# A nanobody against ribosomal protein bS6, one side chain at a time

How do you grip a sheet on which greasy and charged side chains lie side by side? Covering the nonpolar ones pays, but taking water away from a charge costs energy unless you supply a partner. That is the problem posed by our target, small ribosomal subunit protein bS6.

Here is the target: MRPYEIMVILDPTLDERTVAPSLETFLNVVRKDGGSVEKVDIWGRRRLAYEIAKHAEGIYVVIDLKAEPATVSELDRQLSLNESVLRTKVMRTDKH

And here is the starting nanobody: EVQLVESGGGLVKPGGSLRLSCAASGRTSRIYEMAWFRQAPGKEREFVSAILPFDDTFYADSVKGRFTISRDNAKNSLYLQMNSLRAEDTAVYYCAAARKVPPEFRPEDYDYWGQGTLVTVSS

The predicted pose of the binder on its target:
């Protein structure tokens, strides 16, 4: 198990109260593989450098995980397919 | 815990170019945005340019097309290439960093600041 950070930018039309519940389906991939979700940090709406799907803003979420690399790759893949997910970026946090 | 040190300022004639650098050191792993601000004498500190997660870039309207922000993550360094400089670009330029992407580009939303580097554009 290695520490990861995933930044996710979500559709700004989502109600912030539904962000954490809607992410739970994806985060269960981590838990089923024996990993753990350490933190879900919802920053709220922020400006984007250019429009993504006609949105000039997005909801930023940063998720701290401990998981196997294959589990994180699958999570990233599933997130990237969701129409409410505008962008994702995965980082390993044990390399700093 | 994060230190930012700017360099590359100086005196240049209108139409000239300068390249500013900002070296970041310390606990930089949770820095999600870096930016350049500037402050002319008697004026408030104003936003110039930022580089966001995913290497997205923002520019103030007054510098669009003339300035280019870039970053070298291996060197923990931020750059500002300034071309076609004008007298109104004269200011102290500051490097800034934030632990979260700020809602707006206001100085109070940035957590760390450098000491600044002076750029003078004059005939």
């Amino acid at each position: 198990m290695r520490p990861y950070e995933i930044m996710v930018i979500l559709d700004p039309t989502l109600d912030e109260r539904t962000v954490a519940p809607s992410l739970e389906t994806f985060l269960n991939v981590v838990r089923k593989d024996g990993g753990s979700v350490e933190k879900v940090d919802i920053w709220g709406r922020r400006r984007l450098a250019y429009e993504i799907a006609k949105h000039a803003e997005g909801i930023y979420v940063v998720i701290d995980l401990k998981a196997e690399p294959a589990t994180v790759s699958e999570l990233d893949r599933q997130l990237s397919l969701n129409e409410s997910v505008l962008r994702t970026k995965v980082m390993r946090t044990d390399k700093h | 815990e994060v230190q930012l040190v700017e360099s590359g300022g100086g005196l240049v004639k209108p139409g000239g170019s300068l390249r500013l650098s900002c070296a970041a050191s310390g606990r930089t792993s949770r820095i999600y945005e870096m930016a350049w601000f500037r402050q002319a004498p008697g004026k408030e500190r104003e936003f110039v340019s930022a580089i966001l997660p995913f290497d997205d870039t923002f520019y103030a309207d007054s510098v669009k097309g003339r300035f280019t922000i870039s970053r070298d993550n291996a060197k923990n360094s931020l750059y500002l290439q300034m071309n076609s400089l004008r007298a109104e670009d004269t200011a102290v330029y500051y490097c800034a960093a934030a632990r979260k992407v700020p809602p707006e580009f206001r100085p109070e939303d940035y957590d760390y600041w450098g000491q600044g580097t002076l750029v003078t554009v004059s005939s």

Every structure and every effect of a replacement comes from a computed prediction, not a measurement. Numbering runs sequentially along each chain, without an antibody scheme.

At the start, the binder's CDR1 meets target E5, M7 and D64, its CDR2 reaches from M7 to R87 and A49, and its CDR3 lies against D41, W43 and R46. We make each variant from the best design so far, our baseline, and compare the two.

## P103R

We begin in CDR3, where binder P103 rests against target R46, and put in arginine. The prediction is that this renders the binder neither more nor less potent at binding the target, so proline stays. The arginine still lies along R46, and that contact may offset the cost of bringing two positive charges together.

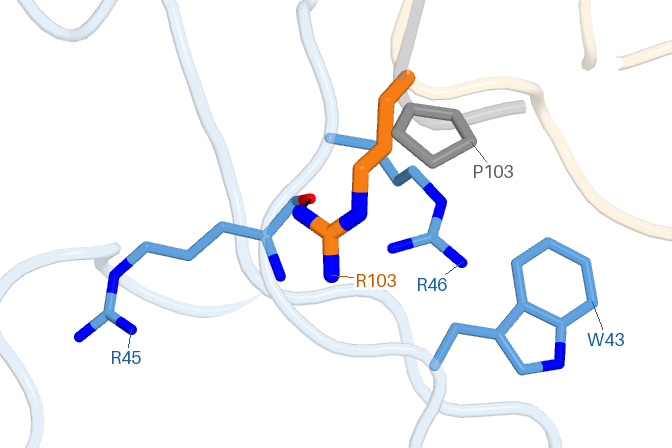
P103R, with the old side chain in gray, the new one in orange, and target W43, R45 and R46 in blue. These views use one predicted model apiece and draw its polar contacts as dashes; the text counts only contacts that most of the models share.

## P102A

Next door, binder P102 only grazes target R46. We evaluate alanine, and this variant is predicted to bind more strongly than the baseline, so P102A is carried forward. Alanine also just grazes R46, so the contacts don't explain the gain. Perhaps the loop benefits from a less constrained backbone.

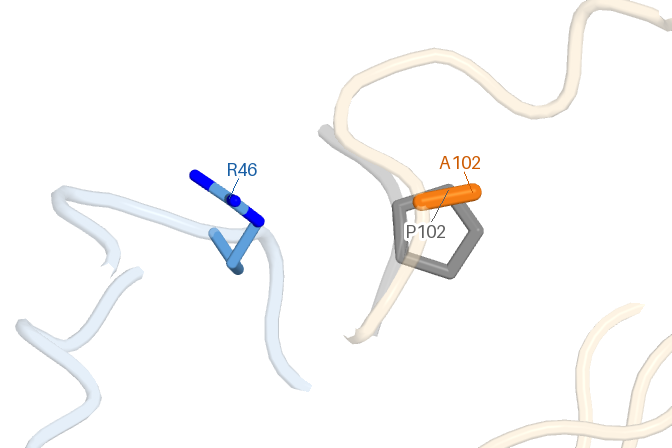
P102A beside target R46.

## S29R

In CDR1, binder S29 brushes target H96, and we replace it with arginine. Predicted binding after S29R is stronger, and it joins P102A in the baseline. The arginine settles against target T93 and H96, so its longer reach probably helps.

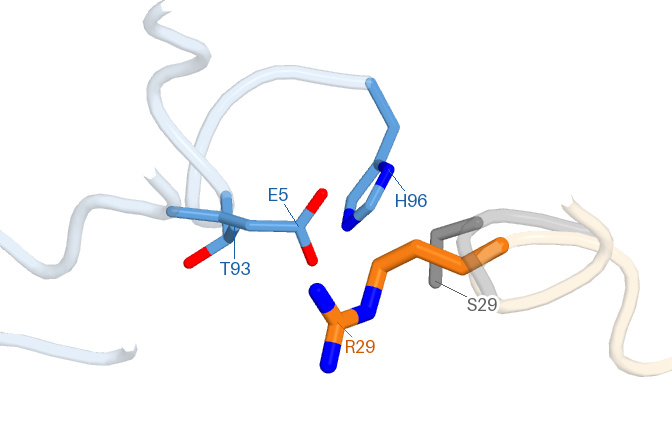
S29R with target E5, T93 and H96.

## P53W

Binder P53, in CDR2, sits against target M7. What about tryptophan? In the model, P53W renders the binder far less potent at binding the target. The indole touches target M7, K89 and M91, but binder R29 loses target T93, and binder F54 loses target T88. The added bulk seems to displace other contacts.

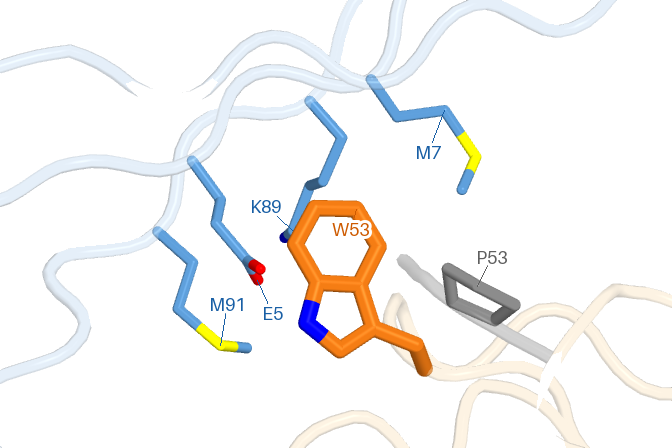
P53W with target E5, M7, K89 and M91, the old binder laid onto the new pose.

## F58P

Further along CDR2, binder F58 covers target R47, L48 and A49. We try proline, and this variant is expected to bind about as strongly as the baseline, which stays unchanged. Only a faint touch on A49 remains, suggesting that the aromatic ring brings little net benefit.

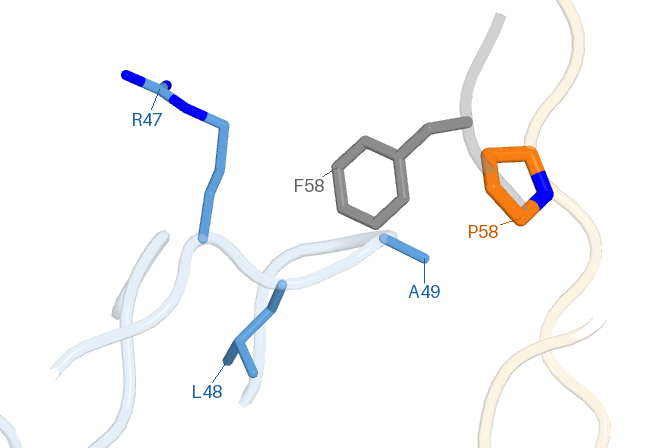
F58P with target R47, L48 and A49.

## P103Y

Back at binder P103, which leans on target R46, we put in tyrosine. Computed binding after P103Y is worse than that of the baseline. Tyrosine leaves R46 and merely skims target R45 and R47. Proline and arginine both keep the R46 contact, so its loss is a plausible cause.

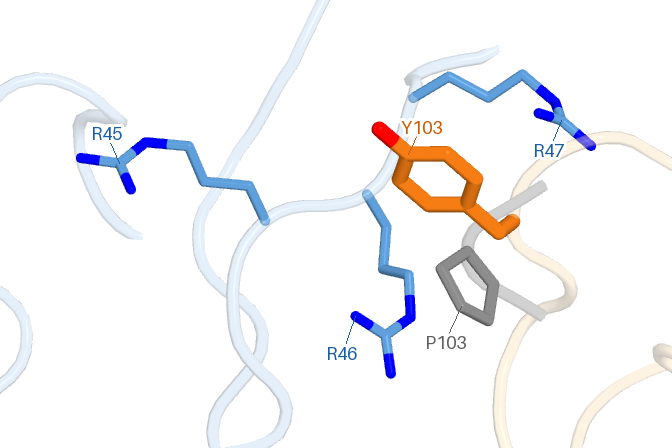
P103Y with target R45, R46 and R47.

## P53I

Now isoleucine replaces binder P53, over target M7. P53I is predicted to render the binder far less potent at binding the target. Isoleucine reaches target M7 and M91, but binder F58 loses target R47, and the salt bridge from binder K100 to target D41 breaks. As with tryptophan, a larger residue without proline's backbone constraint appears to shift the wider fit.

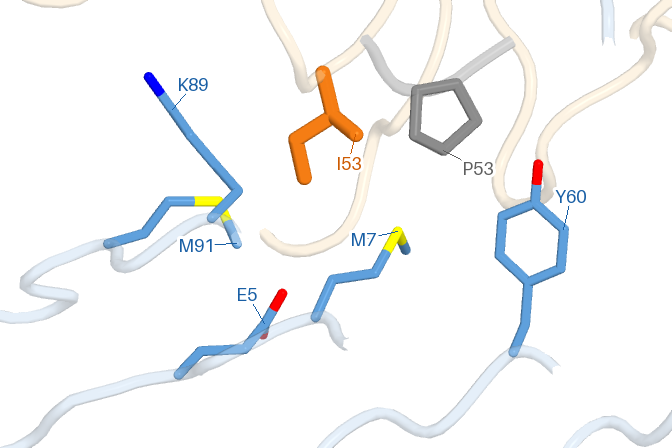
P53I with target E5, M7, Y60, K89 and M91.

## Y32W

Binder Y32, in CDR1, hydrogen-bonds to target E5 and nestles against E5, M7 and W43. We evaluate tryptophan, and this variant is modelled to bind far more weakly than the baseline. No reliable pose emerges, so we can't read new contacts. The larger ring probably cannot reproduce tyrosine's fit and hydrogen bond.

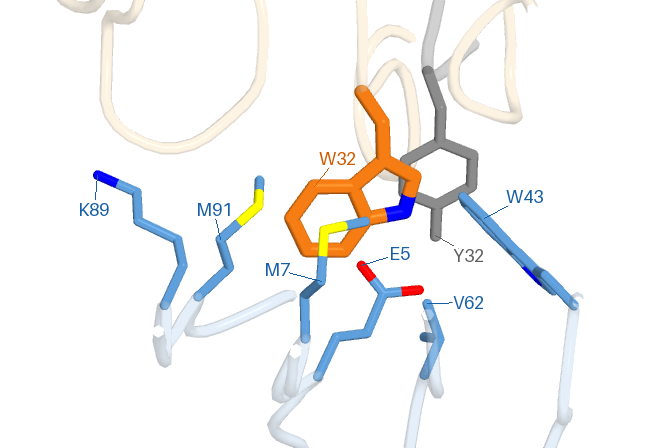
Y32W with target E5, M7, W43, V62, K89 and M91.

## K100F

In CDR3, binder K100 pairs with target D41 and lies against W43. We swap in phenylalanine. Predicted binding after K100F is weaker. The ring contacts target W43 and R46, but the salt bridge is gone. Binder D56 and F58 also gain contacts with target Y50 while giving up some along R47 to A49. Apparently none of this repays the lost charge pair.

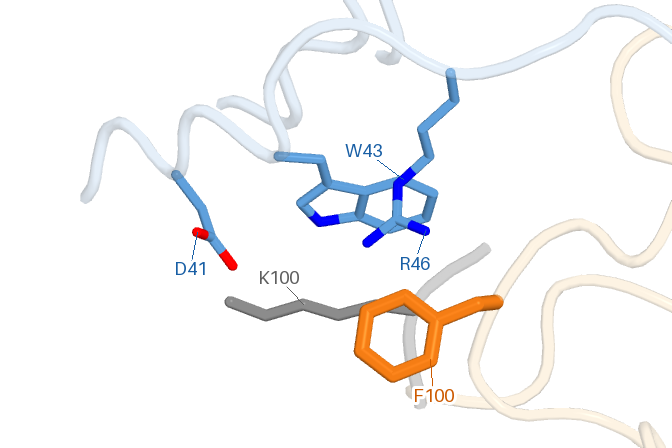
K100F with target D41, W43 and R46.

## F54T

Binder F54, in CDR2, spreads across target M7, I9, R87, T88 and K89. We change it to threonine. Modelled binding after F54T is far worse than that of the baseline, and the binder can't be placed with confidence. A short, partly polar side chain likely leaves this broad patch uncovered.

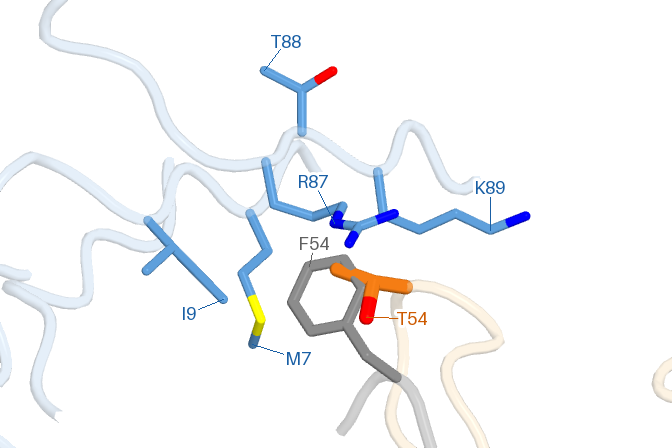
F54T with target M7, I9, R87, T88 and K89.

## Y32I

We return to binder Y32, with its hold on target E5, M7 and W43, and try isoleucine. By prediction, Y32I renders the binder far less potent at binding the target. The pose is uncertain, but isoleucine has neither ring nor hydroxyl, which suggests that being hydrophobic isn't enough here.

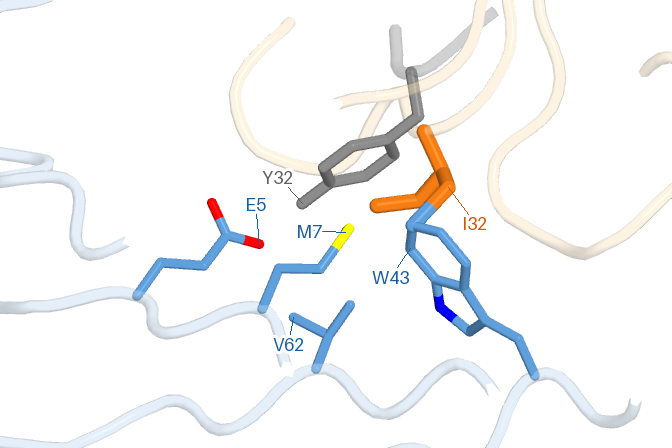
Y32I with target E5, M7, W43 and V62.

## F54I

Suppose isoleucine instead replaces binder F54, which spans target M7, I9 and R87 to K89. This variant is predicted to bind far more weakly than the baseline. Isoleucine keeps I9, R87 and K89 but misses M7 and T88. A branched chain seems unable to cover what the flat ring does.

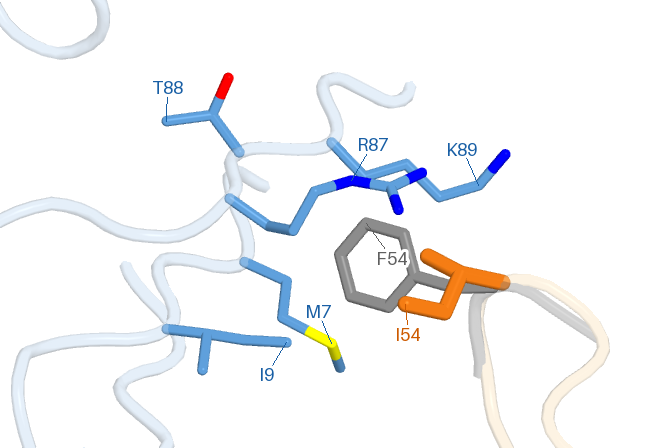
F54I with target M7, I9, R87, T88 and K89.

## Y32F

Binder Y32 offers its ring to target M7 and W43, and a hydrogen bond to E5. Phenylalanine removes just the hydroxyl. Computed binding after Y32F is far weaker, with no trustworthy pose. Since the ring is retained, we can infer that the hydroxyl matters, most likely through its bond to E5.

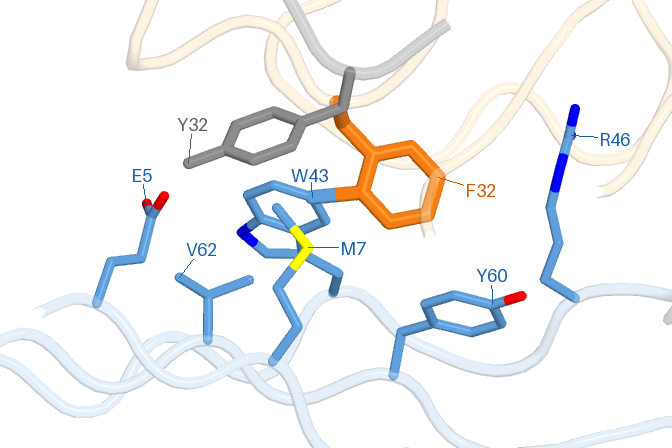
Y32F with target E5, M7, W43, R46, Y60 and V62.

## F54S

Next, serine takes the place of binder F54 over target M7, I9 and R87 to K89. Predicted binding after F54S is far worse than that of the baseline, and the binder's placement is unresolved. Together with threonine and isoleucine, this points to a need for a broad nonpolar face.

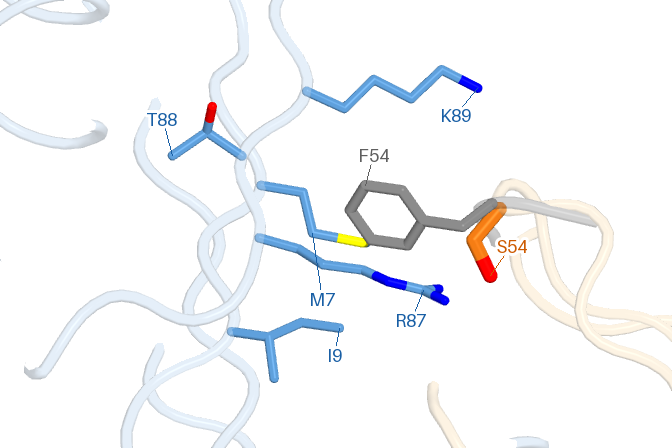
F54S with target M7, I9, R87, T88 and K89, the variant laid onto the earlier design's pose.

## D56Y

Binder D56, in CDR2, forms a salt bridge with target R87 and touches A49. We make it tyrosine. In the model, D56Y renders the binder less potent at binding the target. Tyrosine hydrogen-bonds to R87 but loses A49, and a neutral partner probably suits that arginine less well than a carboxylate does.

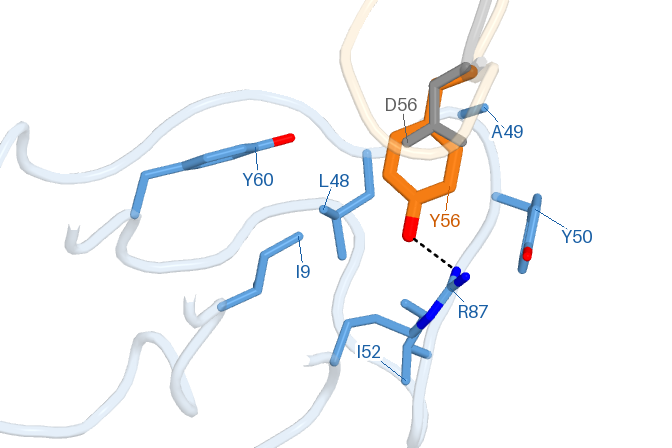
D56Y with target I9, L48, A49, Y50, I52, Y60 and R87.

## F58M

At binder F58, lying over target R47, L48 and A49, we evaluate methionine. This variant is predicted to bind more strongly than the baseline, so F58M is carried forward. Methionine contacts only A49, while binder D56 gains a contact with target Y50. Proline also suggests that the ring is dispensable, but methionine holds A49 more closely and may let its neighbor settle in.

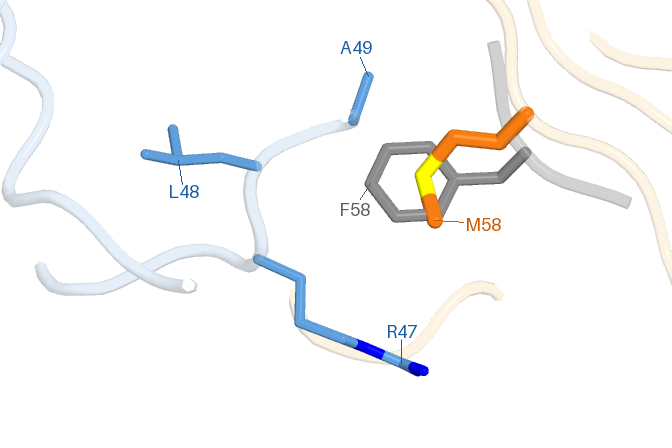
F58M with target R47, L48 and A49.

## T57M

Binder T57, in CDR2, hardly reaches target A49, and we replace it with methionine. Expected binding after T57M is on par with that of the baseline, so threonine stays. Methionine makes the same marginal contact, suggesting that this side chain has little part in the interface.

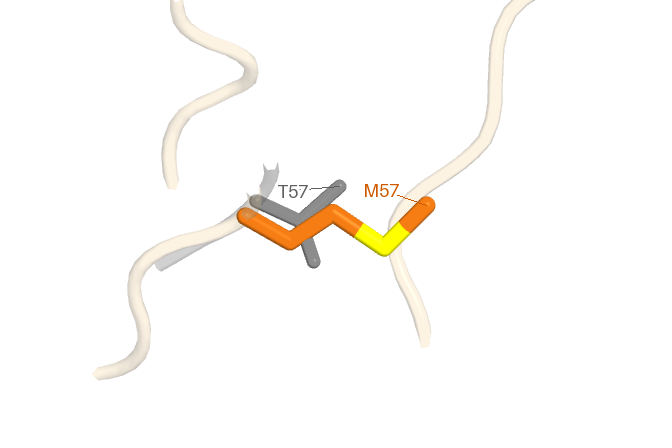
T57M, with no target residue close enough to be drawn.

## S29R, F58M and P102A together

Our best design overall carries these three replacements: EVQLVESGGGLVKPGGSLRLSCAASGRTRRIYEMAWFRQAPGKEREFVSAILPFDDTMYADSVKGRFTISRDNAKNSLYLQMNSLRAEDTAVYYCAAARKVAPEFRPEDYDYWGQGTLVTVSS

It is predicted to bind far better than the starting nanobody, although confidence in the modelled interface is only moderate. In this complex, binder R29 touches target T93 and forms a salt bridge with E5.

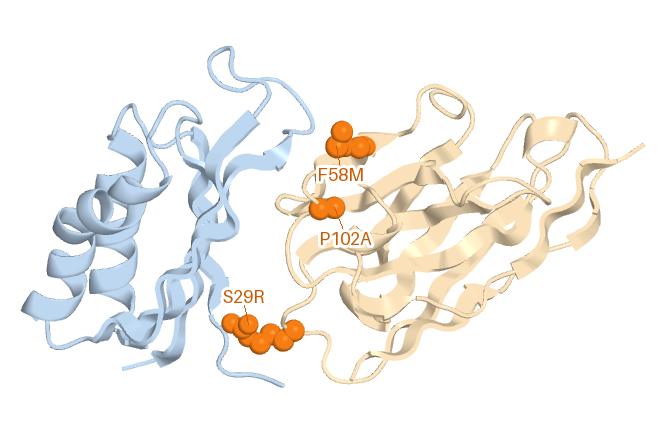
The whole final complex, with the target in pale blue, the binder in pale orange, and the side chains changed by S29R, F58M and P102A as orange spheres.

So what does this target want from a binder? The predictions favor a core around target M7: a tyrosine at binder position 32 to hydrogen-bond with target E5, a compact proline at 53, and a broad phenylalanine at 54. Around that core they favor matched charges, with binder K100 facing target D41 and binder D56 facing target R87. Binder R30 also pairs with target E5 and D64, and binder V101 makes a backbone hydrogen bond with target R46, though no variant tests either.

At the edges of the binder's interface, the predictions favor a long arginine at 29, methionine at 58, alanine at 102, and a residue at 103 that stays against target R46. They argue against adding bulk at 53, removing the ring at 54 or the hydroxyl at 32, and trading either tested salt bridge for an aromatic side chain.